# Designing a minibinder for bacterial thioredoxin

Target, bacterial thioredoxin: MVRETNEETFDQEIKQGVALVDFFATWCPPCKIMHPVVEEISKEYEGKAKVLKVDVDRNPELAMRYSIMSVPTFIIFKDGDISSGVIGAVPKSELTKRIDEALGKK

Starting binder: SRVRRLIRRIDRVLDEAEDIIEEIRNDEEARELYFQAEYVEGILRQFKRALRRNADKDDNRLRIIILQTRFVIDQFNDIKEDLEEERRRRRR

Predicted complex (target, then binder):
């Protein structure tokens, strides 16, 4: 289950462990295409990695902090630090590959 | 400088992307890869402009722009790998 986070809770949510963050906008058709893909990932990684989403229009300070210039943007965090990312609608495997790398899998 | 070296790397990747896009423009079996390559080319041009605007700043924003630029270059490398794999499949 993908949780929506915001400027109040974001730092605590990514502080420990691995998190995939979907930076999106409601007007964004490729974001809508990716929502079911991200939901699948959330179920597959339950207990292993957090899967979060951030509405860039409702959270402009987060969008500015991470220089989000296009949506969707996916950033993988490890213990609060940026580990990797992808921009745009991508195959599911491009996201899971990067989550697995952050988890220490080969 | 680090920014200048990255911009030169972007320019080389853009040249390579333009060649690949032209090569597969009419290849119906590579149509998804064609659209992905065009999208990544456009994003790289945006990051090139952002790097130029922020080149003289030593702040966290520049650091994140540099990181994201490298992610997009990695995405392009993934597109190249997928295209080569697709061409191998066709020959078999």
């Amino acid at each position: 289950m993908v949780r929506e986070t915001n400027e109040e809770t974001f730092d605590q949510e990514i502080k420990q462990g691995v998190a995939l963050v979907d930076f999106f906008a409601t007007w964004c058709p490729p974001c809508k295409i990716m929502h079911p893909v991200v939901e699948e990932i959330s179920k597959e990684y339950e207990g292993k990695a957090k899967v979060l989403k951030v509405d860039v229009d409702r959270n402009p300070e987060l969008a500015m902090r991470y220089s989000i210039m296009s949506v969707p943007t996916f950033i993988i965090f490890k213990d609060g630090d940026i580990s990797s990312g992808v921009i745009g609608a991508v195959p599911k495997s491009e996201l899971t590959k990067r989550i697995d790398e952050a988890l220490g899998k080969k | 400088s680090r920014v200048r070296r990255l911009i030169r790397r972007i320019d080389r990747v853009l040249d390579e992307a333009e060649d690949i896009i032209e090569e597969i423009r009419n290849d119906e079996e590579a149509r998804e890869l064609y659209f992905q390559a065009e999208y990544v080319e456009g994003i790289l041009r945006q990051f090139k402009r952002a790097l130029r605007r922020n080149a003289d700043k030593d702040d966290n924003r520049l650091r994140i722009i540099i990181l994201q630029t490298r992610f997009v270059i990695d995405q392009f490398n993934d597109i190249k790998e997928d295209l080569e794999e697709e061409r191998r499949r066709r020959r078999r």

The structures and binding effects described here, however plausible, are computed predictions rather than measurements.

## The binder's second and third helices

Q: The first mutant swaps binder aspartate 74 to glutamate and glutamine 75 to methionine. Asp74 grazes target Arg98, while Gln75 rests on target Val86 and hydrogen-bonds to the Ile87 backbone. Is predicted binding worse than for the parent, the best design so far?

A: Yes, far worse, and the parent stays. No reliable complex emerges. Methionine cannot replace glutamine's hydrogen bond, a plausible cause, though the swaps are not separated here.

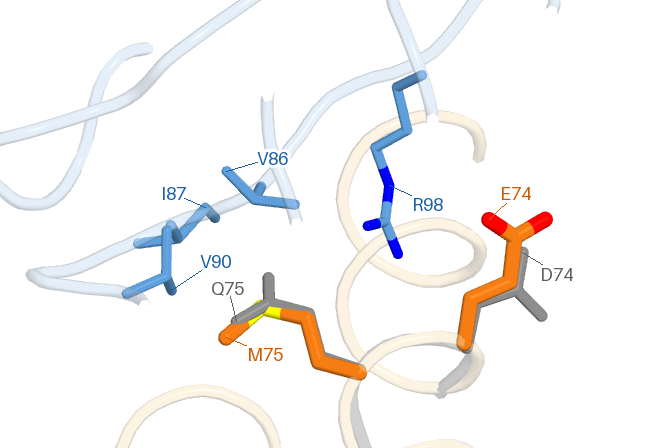
Glutamine 75 to methionine and aspartate 74 to glutamate, overlaid on the parent's pose near target Val86, Ile87 and Arg98, with old side chains gray, new ones orange and target residues blue. In every panel, a dashed line is a polar contact in that particular model; some don't hold up in repeat predictions, and the text doesn't count them.

Q: Now take glutamine 68 to arginine, phenylalanine 71 to lysine and aspartate 78 to glutamate. Gln68 hydrogen-bonds to the target's Tyr66 backbone, Phe71 covers its strand from Ile82 to Gly85, and Asp78 forms salt bridges with its Lys97 and Arg98. Is modelled binding preserved?

A: Yes, essentially, and the parent is kept. However, the binder sits differently: Arg68 meets target Met64, while Lys71 and Glu78 find no stable partner. The tie therefore says little about what the original pose tolerates.

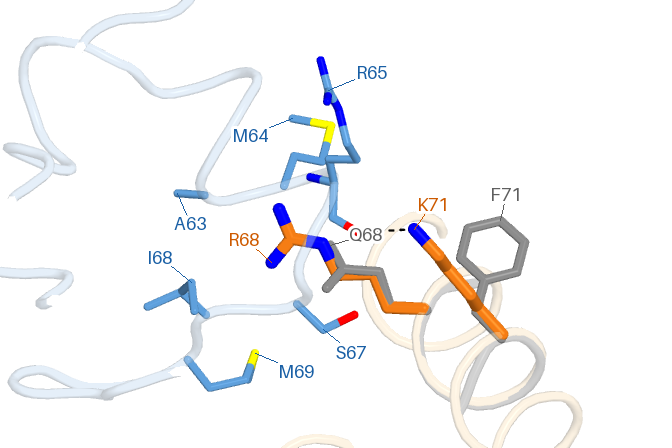
Glutamine 68 to arginine and phenylalanine 71 to lysine, with the parent overlaid on the new pose near target Met64, Ser67 and Met69.

Q: Binder Tyr39 hydrogen-bonds to target Ser70 and lies against Ile87 and Gly88; binder Ile43 also touches Ile87. What is the likely effect of tyrosine 39 to tryptophan with isoleucine 43 to leucine?

A: No real change is predicted, so neither swap is kept. Trp39 stays on Gly88 and bonds to the Ile87 backbone, and Leu43 still meets Ile87. Binder Gln46 gains a bond to the target's Met69 backbone, while binder Val72 leaves Ile87. Gains and losses seem to cancel.

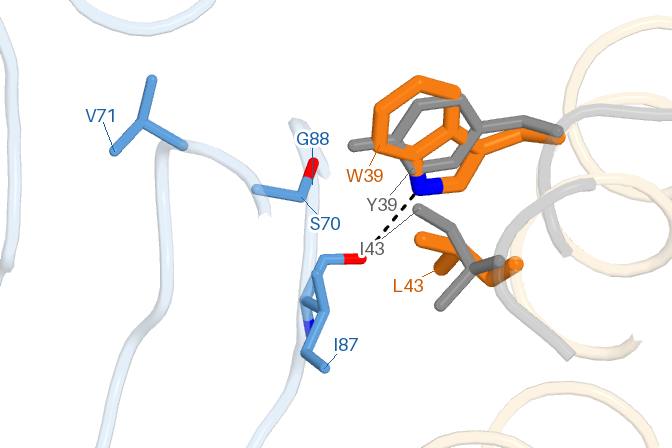
Tyrosine 39 to tryptophan and isoleucine 43 to leucine, beside target Ser70, Ile87 and Gly88.

Q: Binder Ala50 touches target Met69, and Asp74 skims target Arg98. Does alanine 50 to valine with aspartate 74 to glutamate worsen predicted binding?

A: No, the two designs are comparable, and the parent remains. Both new residues repeat the old contacts. Since Glu74 is tolerated here, Met75 is the likelier cause of the first mutant's loss.

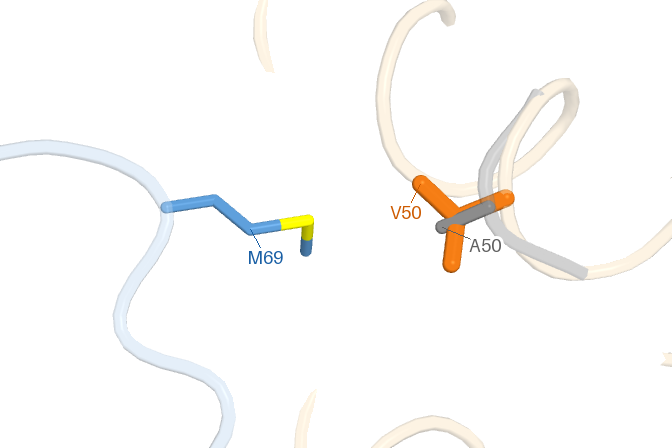
Alanine 50 to valine, beside target Met69.

Q: Binder Gln46 only brushes target Met69, while Asp78 sits against target Glu94 and pairs with Lys97 and Arg98. Is modelled binding preserved with glutamine 46 to tryptophan and aspartate 78 to asparagine?

A: No, it is greatly reduced, and both swaps are dropped. The binder has no dependable placement. Asparagine lacks the charge for salt bridges and tryptophan may crowd the Met69 loop, so either could be responsible.

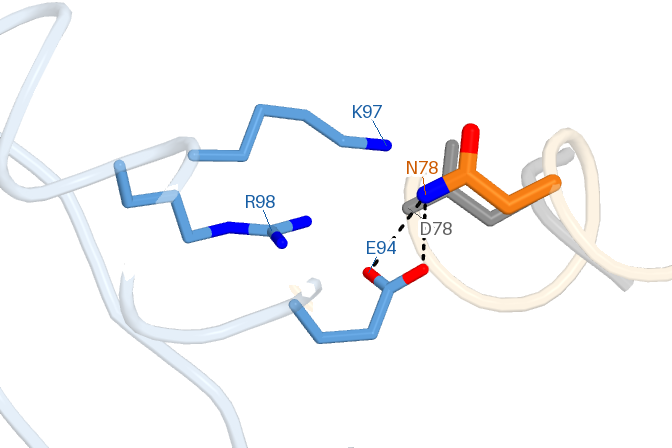
Aspartate 78 to asparagine, with target Glu94, Lys97 and Arg98.

Q: What is the likely effect of tyrosine 39 to isoleucine, phenylalanine 47 to valine and phenylalanine 71 to asparagine? On the target, Tyr39 meets Ser70, Ile87 and Gly88, Phe47 spans Met69 and Ile87, and Phe71 covers Ile82 to Gly85.

A: A large predicted loss, leaving the parent in place. No convincing complex forms. Replacing these rings together probably removes too much buried surface, though no single swap can be blamed.

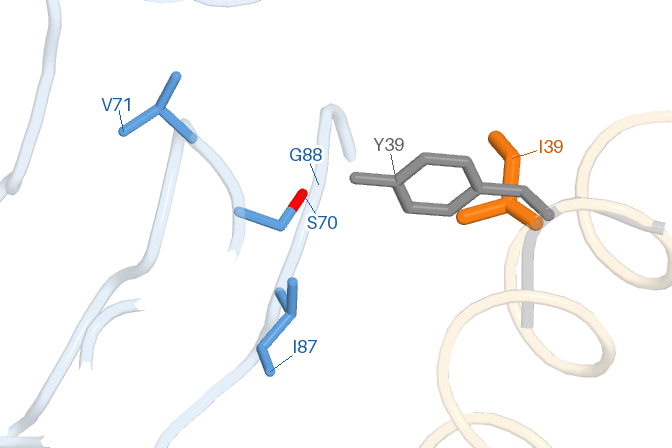
Tyrosine 39 to isoleucine, overlaid on the parent's pose near target Ser70, Ile87 and Gly88.

Q: Binder Gln75 contacts target Val86 and the Ile87 backbone. Is glutamine 75 to tyrosine, alone, expected to bind worse than the parent?

A: Yes, far worse, and it is discarded. The pose becomes uncertain. Glutamine's amide suits the exposed backbone of a strand edge, and tyrosine, like methionine, presumably cannot reproduce that fit.

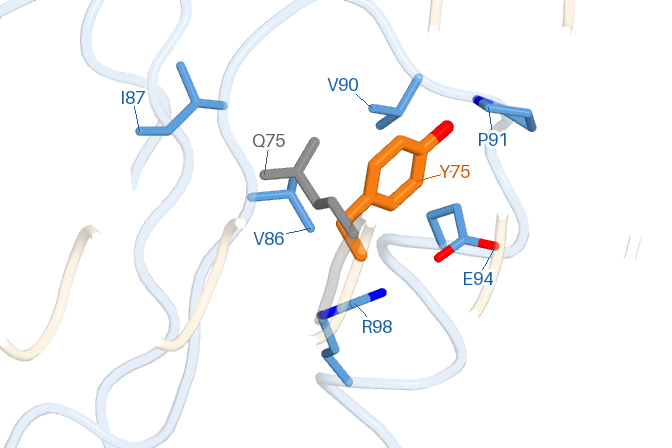
Glutamine 75 to tyrosine, overlaid on the parent's pose near target Val86, Ile87 and Val90.

## Around target Tyr66, Ile82 and Arg98

Q: Binder Ile64 nestles against target Tyr66 and Ile82. Is predicted binding preserved with isoleucine 64 to methionine?

A: Preserved and greatly improved, making this mutant the new parent. Met64 keeps the same partners. Elsewhere, binder Gln36 reaches target Pro91, and Gln46 and Gln68 gain bonds to the target's backbone at Met69 and Ser67 respectively, while Tyr39 loses its Ser70 bond. Flexible, unbranched methionine may let the whole binder settle more snugly.

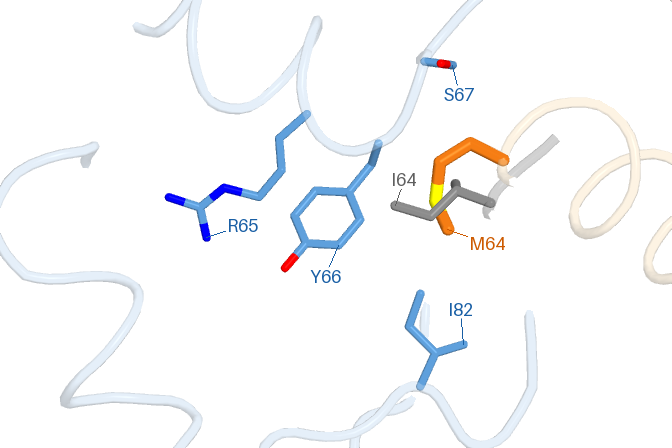
Isoleucine 64 to methionine, with target Tyr66, Ser67 and Ile82.

Q: What is the likely effect of glutamate 38 to arginine, tyrosine 39 to serine and phenylalanine 71 to asparagine? Glu38 has no lasting target contact, Tyr39 touches target Gly88, and Phe71 covers target Ile82, Ser84 and Gly85.

A: A predicted loss, so the parent stands. Neither Arg38 nor Ser39 engages the target, and Asn71 no longer reaches Ile82. The contacts just gained by Gln36, Gln46 and Gln68 also vanish. Smaller polar side chains at 39 and 71 probably loosen the fit.

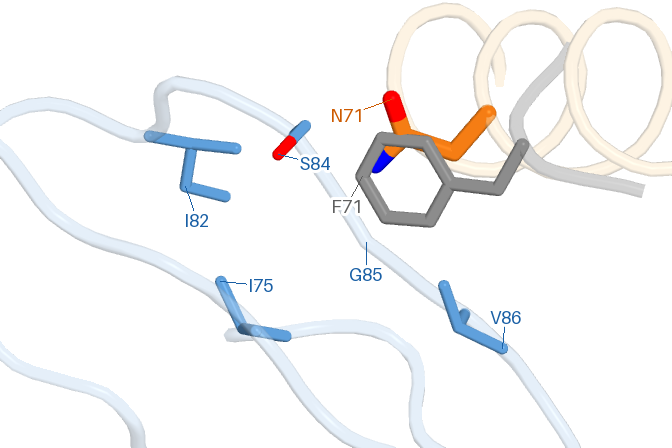
Phenylalanine 71 to asparagine, beside target Ile82, Ser84 and Gly85.

Q: Binder Asp74 lies just within reach of target Arg98. Is aspartate 74 to phenylalanine expected to bind worse?

A: Yes, worse, and it is not kept. Phe74 makes the same glancing contact, so the contacts do not explain the drop. An oily ring may simply suit this charged rim poorly.

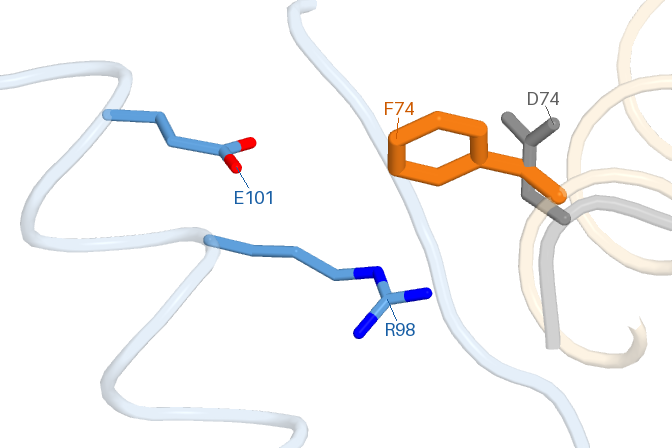
Aspartate 74 to phenylalanine, near target Arg98 and Glu101.

Q: Is modelled binding preserved with phenylalanine 47 to threonine, phenylalanine 71 to isoleucine and glutamine 75 to leucine? On the target, Phe47 touches Met69 and Ile87, Phe71 touches Ile82, Ser84 and Gly85, and Gln75 meets Val86 and the Ile87 backbone.

A: No, it falls sharply, and the parent is retained. The binder cannot be placed with assurance. Both rings and the hydrogen-bonding amide go at once, so their shares of the loss are unknown.

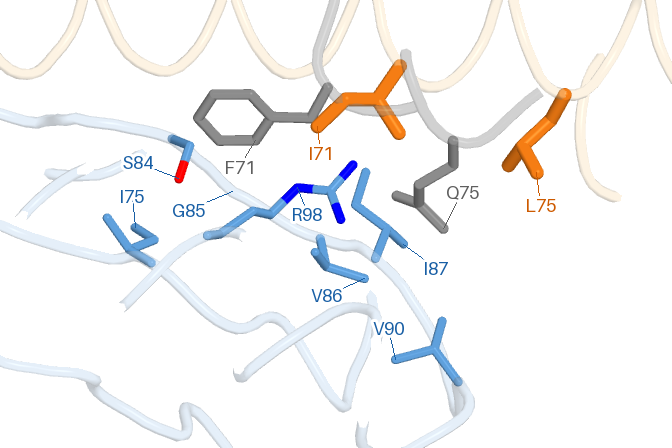
Phenylalanine 71 to isoleucine and glutamine 75 to leucine, near target Ser84, Gly85, Val86 and Ile87.

Q: Binder Phe71 spans target Ile82, Ser84 and Gly85. What is the likely effect of phenylalanine 71 to leucine by itself?

A: A large predicted loss, so Phe71 stays. Leu71 holds only Ser84. Binder Gln46 loses its Met69 bond, although Tyr39 picks up target Ile87. Serine and glycine leave a shallow surface, which a broad, flat ring probably covers better than a branched chain.

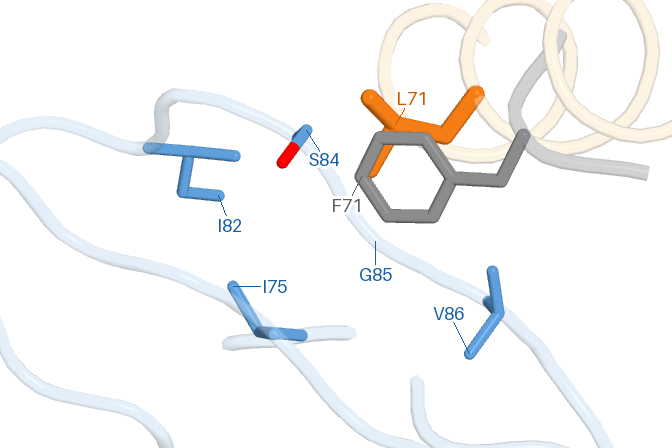
Phenylalanine 71 to leucine, beside target Ile82, Ser84 and Gly85.

## The target's loops, strand and charged helix

Q: Take glutamine 46 to lysine, glutamine 68 to histidine and aspartate 74 to arginine. Gln46 bonds to the target's Met69 backbone, Gln68 bonds to its Tyr66 and Ser67 backbone and touches Ile87, and Asp74 grazes its Arg98. Is predicted binding worse?

A: No, it is better, and all three swaps enter the parent. Lys46 keeps the backbone bond and also leans on Met69, which binder Ala50 releases. His68 keeps the Tyr66 bond and nestles among target Ile68, Met69 and Ile87. Arg74 lies along Arg98 and forms a salt bridge with target Glu101, despite the like charges of Lys97 and Arg98. Any of these could contribute.

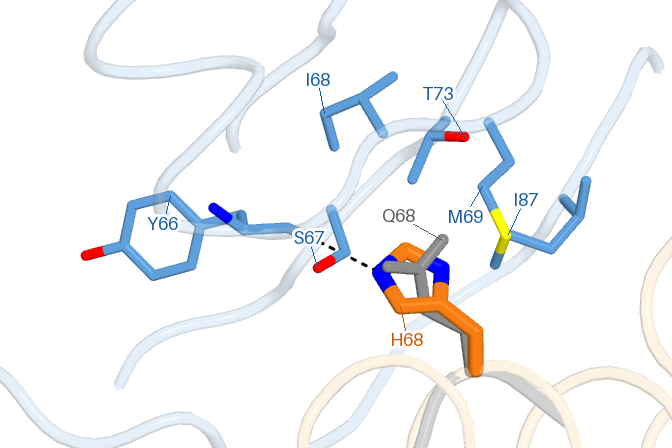
Glutamine 68 to histidine, among target Tyr66, Ile68, Met69 and Ile87.

Q: In this parent, Phe71 still covers target Ile82, Ser84 and Gly85. Is modelled binding preserved with phenylalanine 71 to leucine here?

A: No, it is greatly reduced, and the swap is dropped. Leu71 touches Ser84 and Gly85 but misses Ile82. Other contacts shuffle, with binder Ile65 and His68 leaving target Met69 as Ala50 returns to it. The same result in two backgrounds suggests that the ring's reach matters beyond its greasiness.

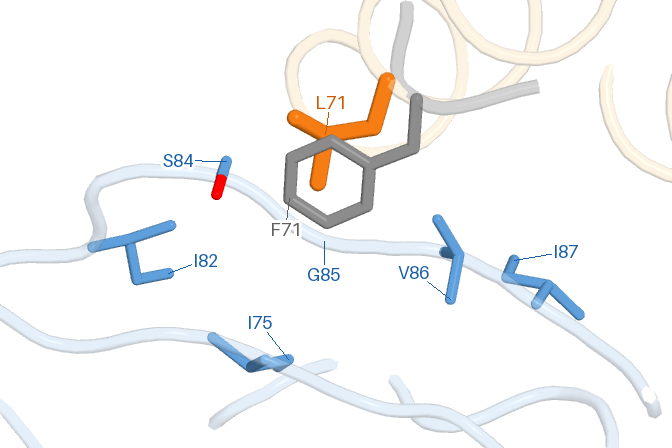
Phenylalanine 71 to leucine, with target Ile82, Ser84, Gly85 and Ile87.

Q: What is the likely effect of phenylalanine 71 to methionine, aspartate 78 to asparagine and aspartate 82 to asparagine? Phe71 covers the target strand, Asp78 pairs with target Lys97 and Arg98, and both aspartates sit near the like-charged target Glu94.

A: A predicted loss, and the parent is unchanged. Met71 retains only Gly85. Asn78 hydrogen-bonds to Glu94 but gives up the salt bridges, and Asn82 hardly reaches Glu94. Any relief from repulsion seems outweighed by the lost ring, the lost charge pairing or both.

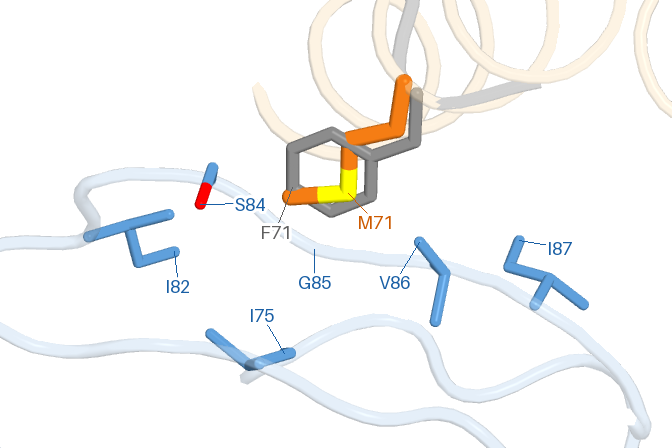
Phenylalanine 71 to methionine, near target Ile82, Ser84 and Gly85.

Q: Binder Tyr39 currently bonds to target Ser70 and touches Gly88, and binder Leu67 rests on target Ile82. Does tyrosine 39 to glutamine with leucine 67 to isoleucine worsen predicted binding?

A: No, it improves, and this mutant becomes the parent. Gln39 stays on Gly88 and bonds to the target's Ala89 backbone. Binder Phe35 and Gln36 also engage Ala89, while Lys46 keeps only its backbone bond to Met69. Ile67 merely skims Ile82, so the closer hold on the Ala89 loop is the likelier explanation, though neither swap is tested alone.

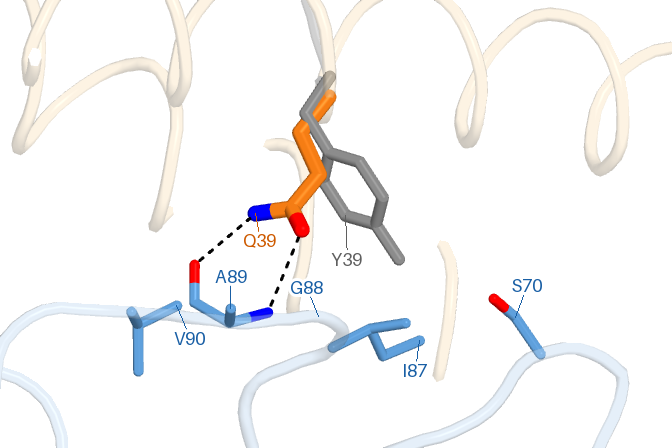
Tyrosine 39 to glutamine, with target Ser70, Gly88 and Ala89.

Q: Binder Lys46 hydrogen-bonds to the target's Met69 backbone. Is modelled binding preserved with lysine 46 to leucine?

A: No, it is greatly reduced, so Lys46 stays. Leu46 makes no consistent target contact. Unlike lysine or glutamine, leucine has no side-chain hydrogen-bond donor, which probably costs the binder an anchor on this loop.

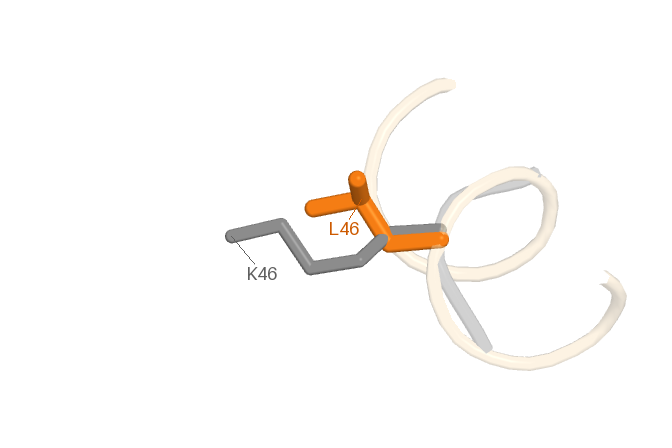
Lysine 46 to leucine, with the parent overlaid on the new pose and no target residue near enough to draw.

## What thioredoxin wants from a binder

The best design carries Gln39, Lys46, Met64, Ile67, His68 and Arg74. It has a confidently modelled interface and is predicted to bind far better than the starting binder.

Final binder: SRVRRLIRRIDRVLDEAEDIIEEIRNDEEARELYFQAEQVEGILRKFKRALRRNADKDDNRLRMIIIHTRFVIRQFNDIKEDLEEERRRRRR

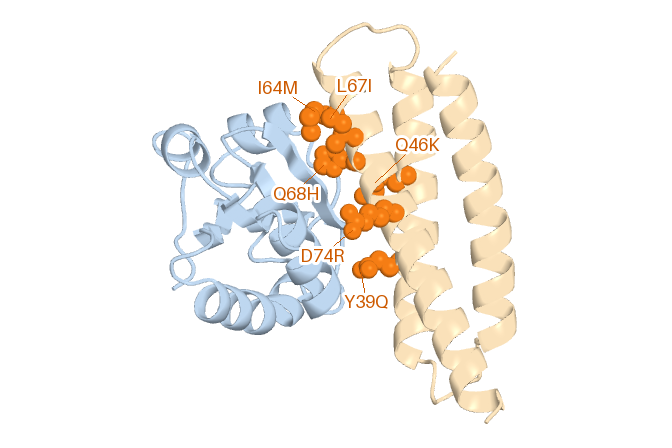
The final complex, with the target pale blue, the binder pale orange and side chains that differ from the start as orange spheres.

The predictions favor a hydrophobic center, with binder Ile43, Phe47, Ile65 and Val72 covering the target's Met69 and Ile87 patch. Single swaps support flexible methionine at 64, against target Tyr66 and Ile82, and a flat phenylalanine ring at 71, across target Ile82, Ser84 and Gly85.

Around that center, they favor side chains that hydrogen-bond to exposed target backbone: Gln75 to Ile87, Lys46 to Met69, His68 to Tyr66 and Ser67, and Gln39 to Ala89. At the charged rim, they favor binder Asp78 facing target Lys97 and Arg98, and binder Arg74 reaching target Glu101. The evidence for positions 39, 68 and 78, and for arginine at 74, comes only from combined swaps.

The predictions argue against shrinking the ring at 71 in this pose, replacing the donors at 46 or 75 with hydrophobic side chains, and placing phenylalanine at 74. With less certainty, they also disfavor neutralizing Asp78 or trimming Phe47.